# Substitutions in a minibinder against a Bacillales DUF3243 protein

The target is a DUF3243 domain-containing protein from Bacillales.

Target sequence: MSSDKKDEILSSFDEFQNYLNDKISKGEKLGLSEDQLAKGAERVAEYLKNHEAPRNTEEKLLQEMWKVSDDDEKHQMAHVLVKLAKKEGN

Starting binder sequence: SEEELRRRLAEEFEAEAEDPELAEAGKDSPEAREEIQRLFREAARMLREGEDIDDAIELGFVASYAVHDYINAKERGEDVTLEDVVRRRRQ

A model of the two together, with the target as the first chain:
């Protein structure tokens, strides 16, 4: 097995960040605002909370934070997630 | 303009519905693939018909994430189908 096998085994949180990086890049080229990107990311995070069993501690933390957050807090957290994904994707 | 944004985004979701990556992911689960395709096409319809942009973005993002999640699960060596990821990933 090549050394690249380790790079293909990602935590669920890393996979979420990679997904967001792809969508953010495409959305910015299409003209979406950061607020629109954050709303999309918020819905995906809500999907994770409701439909995914956590696979690691990072995903569990996100789910627990989401459970206690109100709508405004969720929206702000989604903005932070977008910024984090942009940093990781660069 | 908003009309141009709606058109461009609708075209992107329509392209995602026909993405070879989705076709490959759905080889074992044609019903799940078709359901995801319907979600992308519904998001595009919402945009073209003047419905709320944010609702369409949310629908399209969730559909795209389900495909992404399936592909990554297969790369991890999990024995799952697209339908398993879409409907009953875990208990």
């Amino acid at each position: 097995m090549s050394s690249d096998k380790k790079d293909e085994i990602l935590s669920s949180f890393d996979e979420f960040q990679n997904y967001l990086n792809d969508k953010i890049s495409k959305g910015e080229k299409l003209g979406l605002s950061e607020d629109q990107l954050a709303k999309g990311a918020e819905r995906v995070a809500e999907y994770l909370k409701n439909h995914e069993a956590p696979r690691n501690t990072e995903e569990k933390l996100l789910q627990e934070m989401w459970k206690v957050s109100d709508d405004d807090e969720k929206h702000q957290m989604a903005h932070v997630l977008v910024k984090l994904a942009k940093k990781e994707g660069n | 303009s908003e009309e141009e944004l709606r058109r461009r985004l609708a075209e992107e979701f329509e392209a995602e519905a026909e993405d070879p990556e989705l076709a490959e992911a759905g080889k074992d689960s044609p019903e799940a693939r078709e359901e995801i395709q319907r979600l992308f096409r519904e998001a595009a319809r919402m945009l073209r018909e003047g419905e709320d942009i944010d609702d369409a973005i949310e629908l399209g993002f969730v559909a795209s994430y389900a495909v992404h999640d399936y592909i990554n699960a297969k790369e991890r060596g999990e024995d799952v189908t697209l339908e398993d990821v879409v409907r009953r990933r875990r208990q």

All structures and outcomes described here are computational predictions, not experimental measurements.

## Tyr65 to Leu

The first variant changes binder Tyr65, in helix 4, to Leu. The tyrosine lies against target Phe16, Tyr19, Val44, Tyr47 and Leu48. The variant is expected to be a weaker binder than the starting design, which remains the current lead. Its position on the target cannot be predicted reliably. Leucine is hydrophobic, but probably lacks the reach and flat surface needed to cover this aromatic-rich patch.

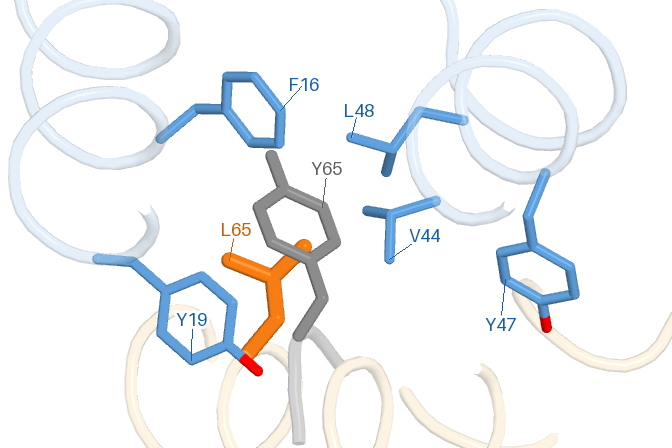
Binder Tyr65 (gray) to Leu (orange), with target Phe16, Tyr19, Val44, Tyr47 and Leu48 in blue. Here and below, any dashes link polar atoms that lie close in one sampled model; a bond that most other predictions lack is treated as absent in the text.

## Phe61 to Trp

Binder Phe61, in helix 4, becomes Trp. The phenylalanine contacts target Lys23 and Gly40 and has a backbone hydrogen bond to Tyr19. A stronger binder is expected, and this variant becomes the current lead. Trp61 keeps those interactions and adds target Ile24 and Val44, although binder Ile57 loses contact with target Gln36. The larger ring likely fills the space between the target's helices more completely.

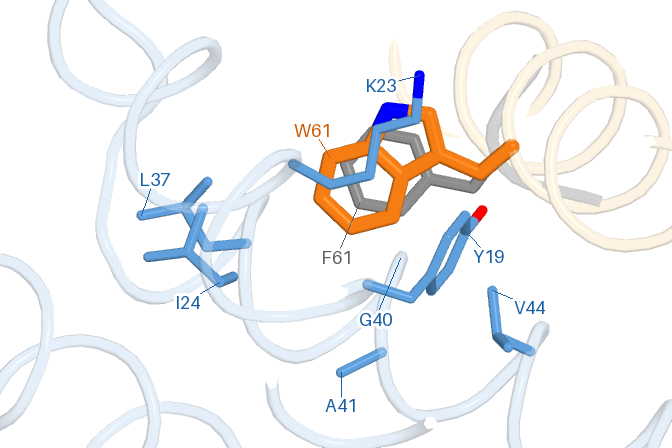
Binder Phe61 to Trp, among target Tyr19, Lys23, Ile24, Gly40 and Val44.

## Glu12 to Arg

In helix 1, Arg replaces binder Glu12, which only grazes target Lys26 and Leu30. The result is expected to be a much weaker binder, and the lead is unchanged. No dependable model of the complex emerges. The faint original contacts do not explain so large a loss, though a positive charge near target Lys26 may be repelled.

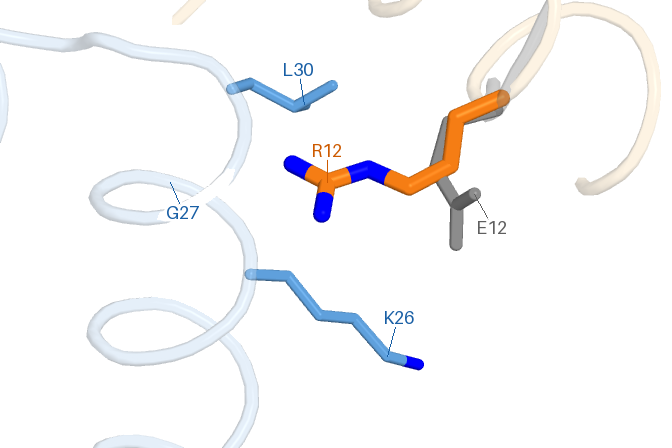
Binder Glu12 to Arg, beside target Lys26, Gly27 and Leu30.

## Arg76 to Asp

This variant changes binder Arg76, in helix 4, to Asp. The arginine forms a salt bridge with target Glu15 and touches Ile9, Leu10 and the similarly charged Arg55. Predicted binding is about the same, so the lead keeps Arg76. Asp76 pairs with target Arg55, while binder Glu75 now sits near the like charge of target Glu15. Exchanging one salt bridge for another plausibly leaves little net difference.

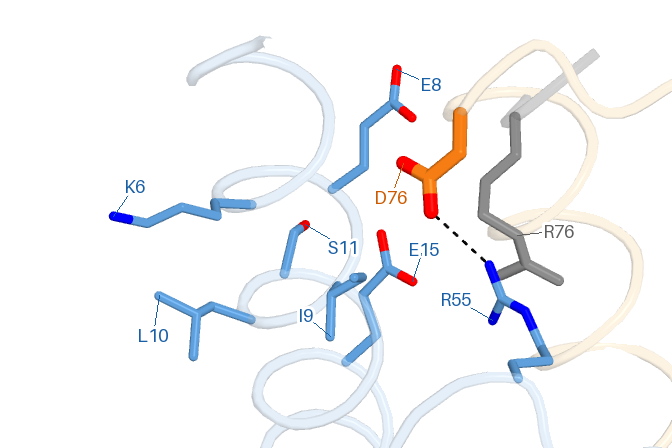
Binder Arg76 to Asp, with target residues including Ile9, Leu10, Glu15 and Arg55.

## Glu58 to Gly

Gly replaces binder Glu58, a helix 4 residue that rests against target Arg43 and forms a salt bridge with it. This variant is expected to be a stronger binder and takes over as the current lead. Gly58 makes only marginal contact with Arg43, which now pairs with binder Asp55. Removing the side chain may let the arginine settle against this alternative partner. Glycine usually destabilizes helices, however, and the contacts do not fully explain the gain.

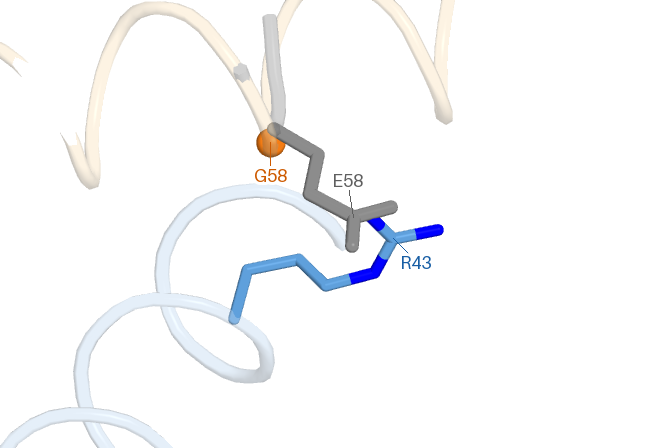
Binder Glu58 to Gly, next to target Arg43.

## Ser64 to Met

Binder Ser64, which hydrogen bonds to target Lys23 from helix 4, becomes Met. The prediction is a much weaker binder, and the substitution is dropped. The variant cannot be placed on the target with confidence. Methionine gives up the hydroxyl, and its long, nonpolar side chain may crowd a site suited to a compact polar partner for the lysine.

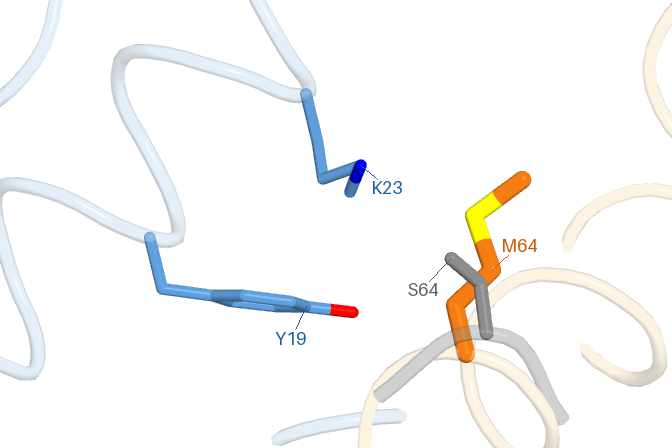
Binder Ser64 to Met, with target Tyr19 and Lys23.

## Ser64 to Asp

Here Asp replaces binder Ser64, again removing the hydroxyl that bonds to target Lys23. The variant is expected to bind about as well as the current lead, which retains serine. Asp64 forms a salt bridge with Lys23, and both touches and hydrogen bonds to target Tyr19. A short polar residue seems to fit, although the cost of shielding a charge from water may cancel the added interactions.

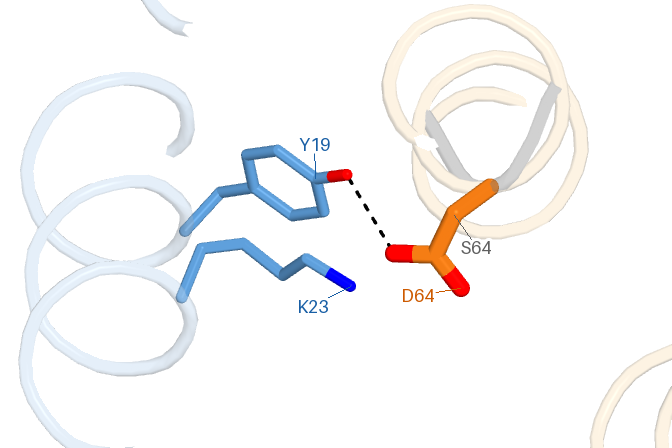
Binder Ser64 to Asp, with target Tyr19 and Lys23.

## Arg89 to Lys

In helix 5, binder Arg89 lies against target Tyr47 and His51 and is changed to Lys. Little change in binding is expected, and the lead stands. Lys89 contacts target Glu52 instead. Both side chains are long, flexible and positive, which may make them nearly interchangeable here.

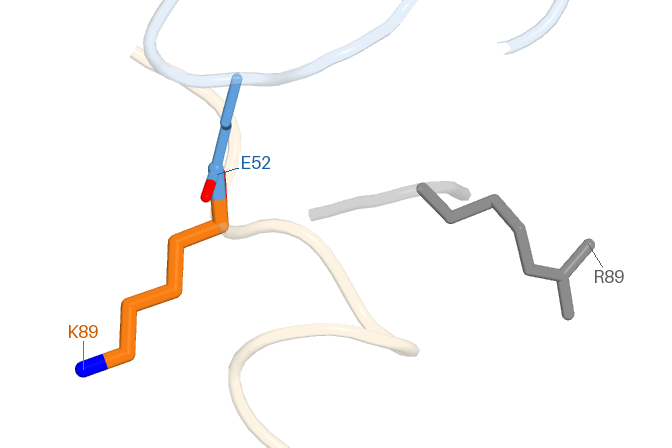
Binder Arg89 to Lys near target Glu52, with the previous binder superimposed on the new pose.

## Ala66 to Leu

Leu replaces binder Ala66, a helix 4 residue that just reaches target Tyr47. The variant is expected to be a stronger binder, and Leu66 is carried forward. The leucine sits against Tyr47; elsewhere, binder Trp61 gains contact with target Ala41 and binder Val62 loses contact with target Arg43. The longer side chain probably buries aromatic surface that alanine leaves uncovered.

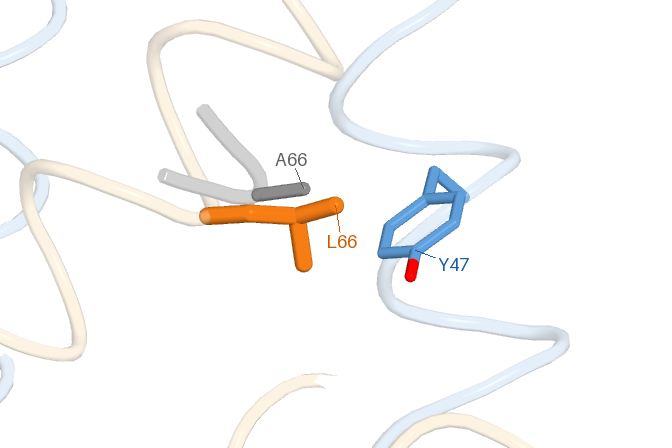
Binder Ala66 to Leu, beside target Tyr47.

## Arg76 to Val

Binder Arg76 is changed to Val. In the current lead, the arginine pairs with target Glu15 and lies near the positive charge of target Arg55. A comparable binder is expected, so the substitution is not kept. Val76 has no persistent contact with the target. Losing an attraction and a repulsion together may roughly balance out.

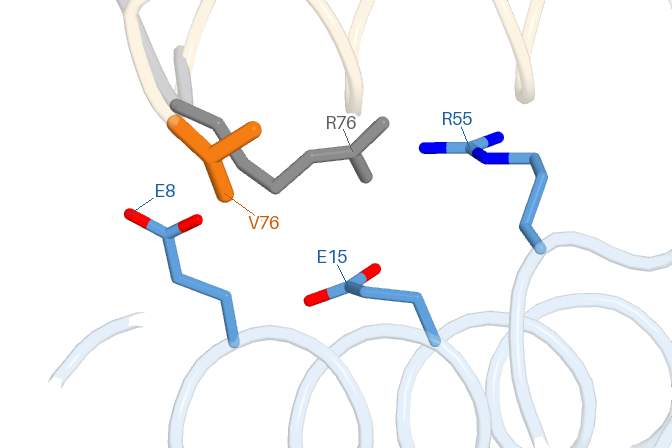
Binder Arg76 to Val, with target Glu8, Glu15 and Arg55.

## Arg76 to His

His takes the place of binder Arg76, the salt-bridge partner of target Glu15 and neighbor of target Arg55. Expected binding is essentially unchanged, and arginine stays. His76 merely brushes target Glu8. The similar results for Arg, Asp, Val and His suggest that this position contributes little overall.

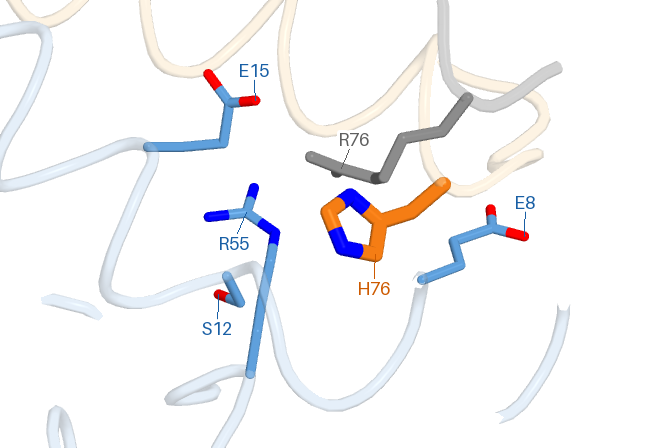
Binder Arg76 to His, with target Glu8, Ser12, Glu15 and Arg55.

## Trp61 to Gln

Binder Trp61 becomes Gln. The tryptophan contacts target Lys23, Leu37, Gly40, Ala41 and Val44, with a backbone hydrogen bond to Tyr19. This variant is expected to be a far weaker binder, so the lead keeps Trp61. The prediction yields no reliable bound arrangement. A smaller, polar side chain presumably leaves this largely nonpolar pocket poorly filled, consistent with Trp ranking above Phe.

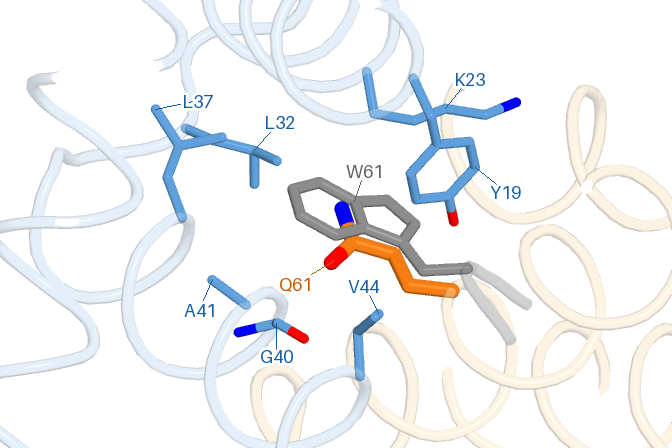
Binder Trp61 to Gln, among target Tyr19, Lys23, Leu37, Gly40, Ala41 and Val44.

## Arg89 to Tyr

Tyr replaces binder Arg89, which in the current lead touches target Tyr47, forms a salt bridge with Glu52 and approaches the like charge of Arg55. The expected result is a stronger binder, which becomes the current lead. Tyr89 rests against target Tyr47, and binder Asp54 gains a backbone hydrogen bond to target Arg43. An uncharged side chain may cover Tyr47 without repelling Arg55, outweighing the lost salt bridge.

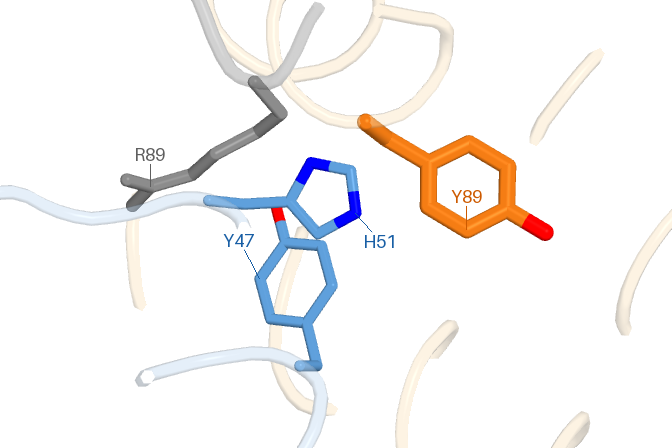
Binder Arg89 to Tyr near target Tyr47 and His51, with the previous binder superimposed on the new pose.

## Asn72 to Glu

In helix 4, binder Asn72 contacts target Glu15 and is changed to Glu. A weaker binder is expected, and Asn72 is retained. Glu72 still touches Glu15, but now brings a negative charge up against it, and the backbone hydrogen bond between binder Asp54 and target Arg43 disappears. Repulsion between the carboxylates is the likeliest cause.

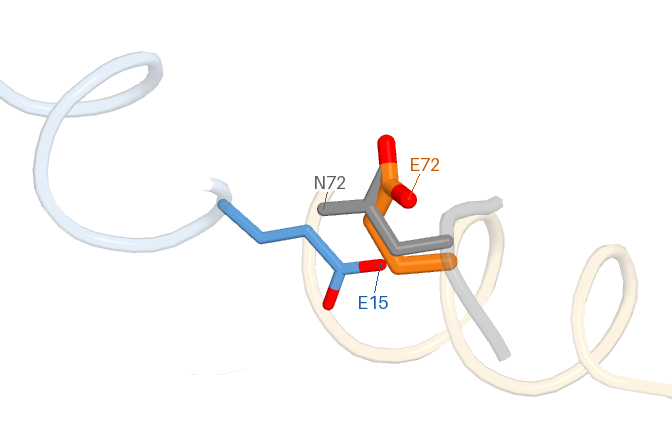
Binder Asn72 to Glu, next to target Glu15.

## Tyr89 to Met

Binder Tyr89, which lies against target Tyr47, becomes Met. The variant is expected to be about as strong a binder as the current lead, which keeps tyrosine. Met89 preserves the Tyr47 contact and adds a backbone hydrogen bond to target His51. This suggests that the position benefits from uncharged, hydrophobic bulk and does not require a ring.

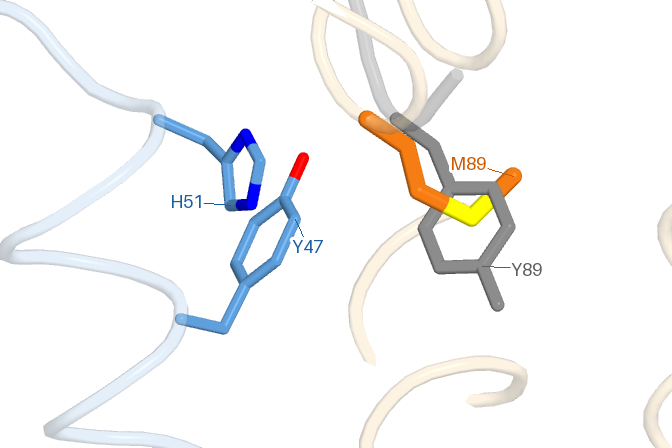
Binder Tyr89 to Met, with target Tyr47 and His51.

## Glu16 to Tyr

Tyr replaces binder Glu16, which forms a salt bridge from helix 1 to target Lys23. This is expected to be a much weaker binder and is set aside. Tyr16 finds no lasting partner on the target, although binder Leu5 picks up contact with target Leu30. The lost charge pair probably matters, perhaps because it also positions Lys23 against binder Trp61 and Ser64.

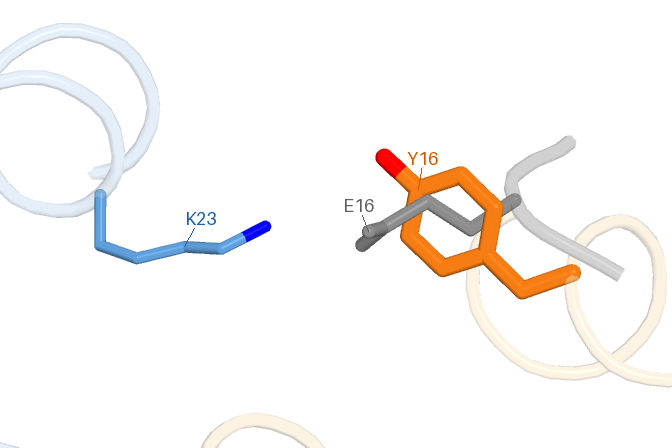
Binder Glu16 to Tyr, with target Lys23.

## Leu5 to Ser

Binder Leu5, in helix 1, is changed to Ser. The leucine contacts Gly31 and Leu32 in a target loop. The variant is expected to be a weaker binder, leaving the lead as it is. Ser5 hydrogen bonds to the backbone of target Leu30 and Gly31, and binder Leu9 replaces Glu12 against Leu30. These hydrogen bonds compete with water and apparently do not repay the lost hydrophobic contact.

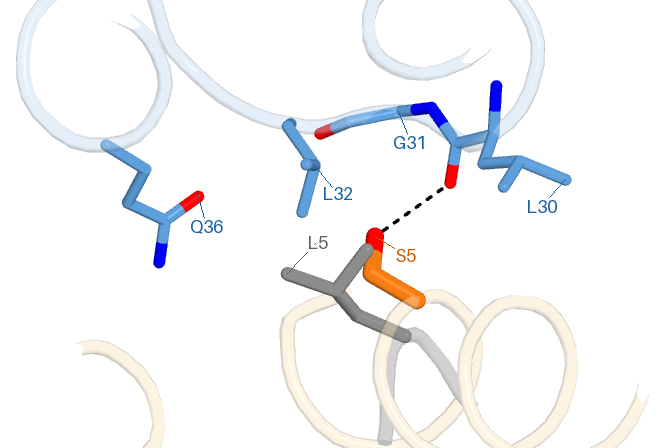
Binder Leu5 to Ser, with target Leu30, Gly31, Leu32 and Gln36.

## Tyr65 to Ile

Ile replaces binder Tyr65, which in the current lead contacts target Tyr19, Val44, Tyr47 and Leu48. A far weaker binder is expected, and tyrosine stays. Ile65 reaches only Tyr19. Binder Leu5 shifts from target Gly31 to Leu30, and binder Tyr89 gains target Leu48. Binder Leu9 loses target Leu32, and binder Asp54 loses its backbone hydrogen bond to target Arg43. Like leucine, isoleucine seems too short to span the patch, and the distant changes suggest that the whole interface is disturbed.

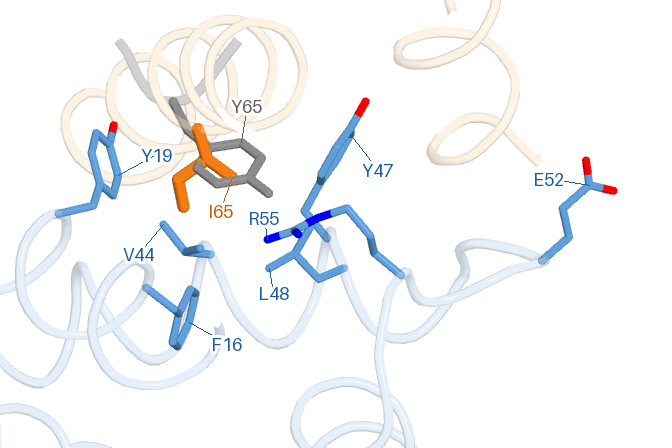
Binder Tyr65 to Ile, with target residues including Phe16, Tyr19, Val44, Tyr47 and Leu48.

## The final design and the target's preferences

The best design combines Phe61 to Trp, Glu58 to Gly, Ala66 to Leu and Arg89 to Tyr. It is expected to be a much stronger binder than the starting design, and its interface is predicted with confidence.

Final binder sequence: SEEELRRRLAEEFEAEAEDPELAEAGKDSPEAREEIQRLFREAARMLREGEDIDDAIGLGWVASYLVHDYINAKERGEDVTLEDVVRRYRQ

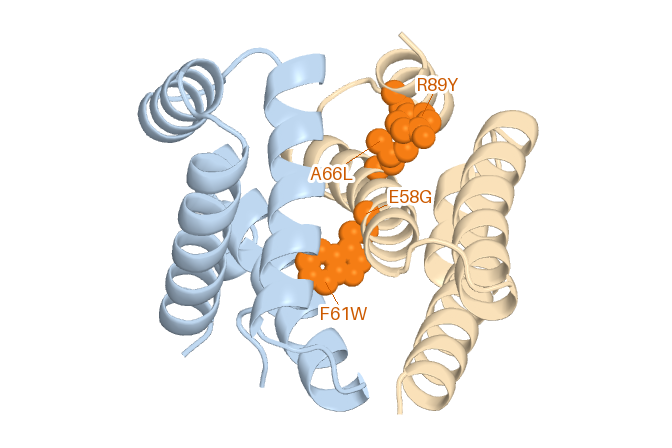
The final complex, with the target in pale blue, the binder in pale orange and the side chains that differ from the start as orange spheres.

The predictions favor large aromatic residues at the center of binder helix 4: Trp61 between the target's helices, and Tyr65 across target Tyr19, Val44, Tyr47 and Leu48. They also favor hydrophobic cover for target Tyr47, from binder Leu66 and either Tyr or Met at position 89, and for the target loop at Gly31 and Leu32, from binder Leu5.

Among the polar sites, target Lys23 is best served by binder Glu16 together with a short polar residue, Ser or Asp, at position 64. Gly is preferred to Glu at binder position 58, with binder Asp55 pairing with target Arg43. Binder position 76 tolerates varied chemistry.

The changes predicted to weaken binding, and so to avoid, are smaller aliphatic residues at binder position 65, smaller polar ones at 61 or 5, a long nonpolar one at 64, loss of the acid at 16, a positive charge at 12 and a negative charge at 72.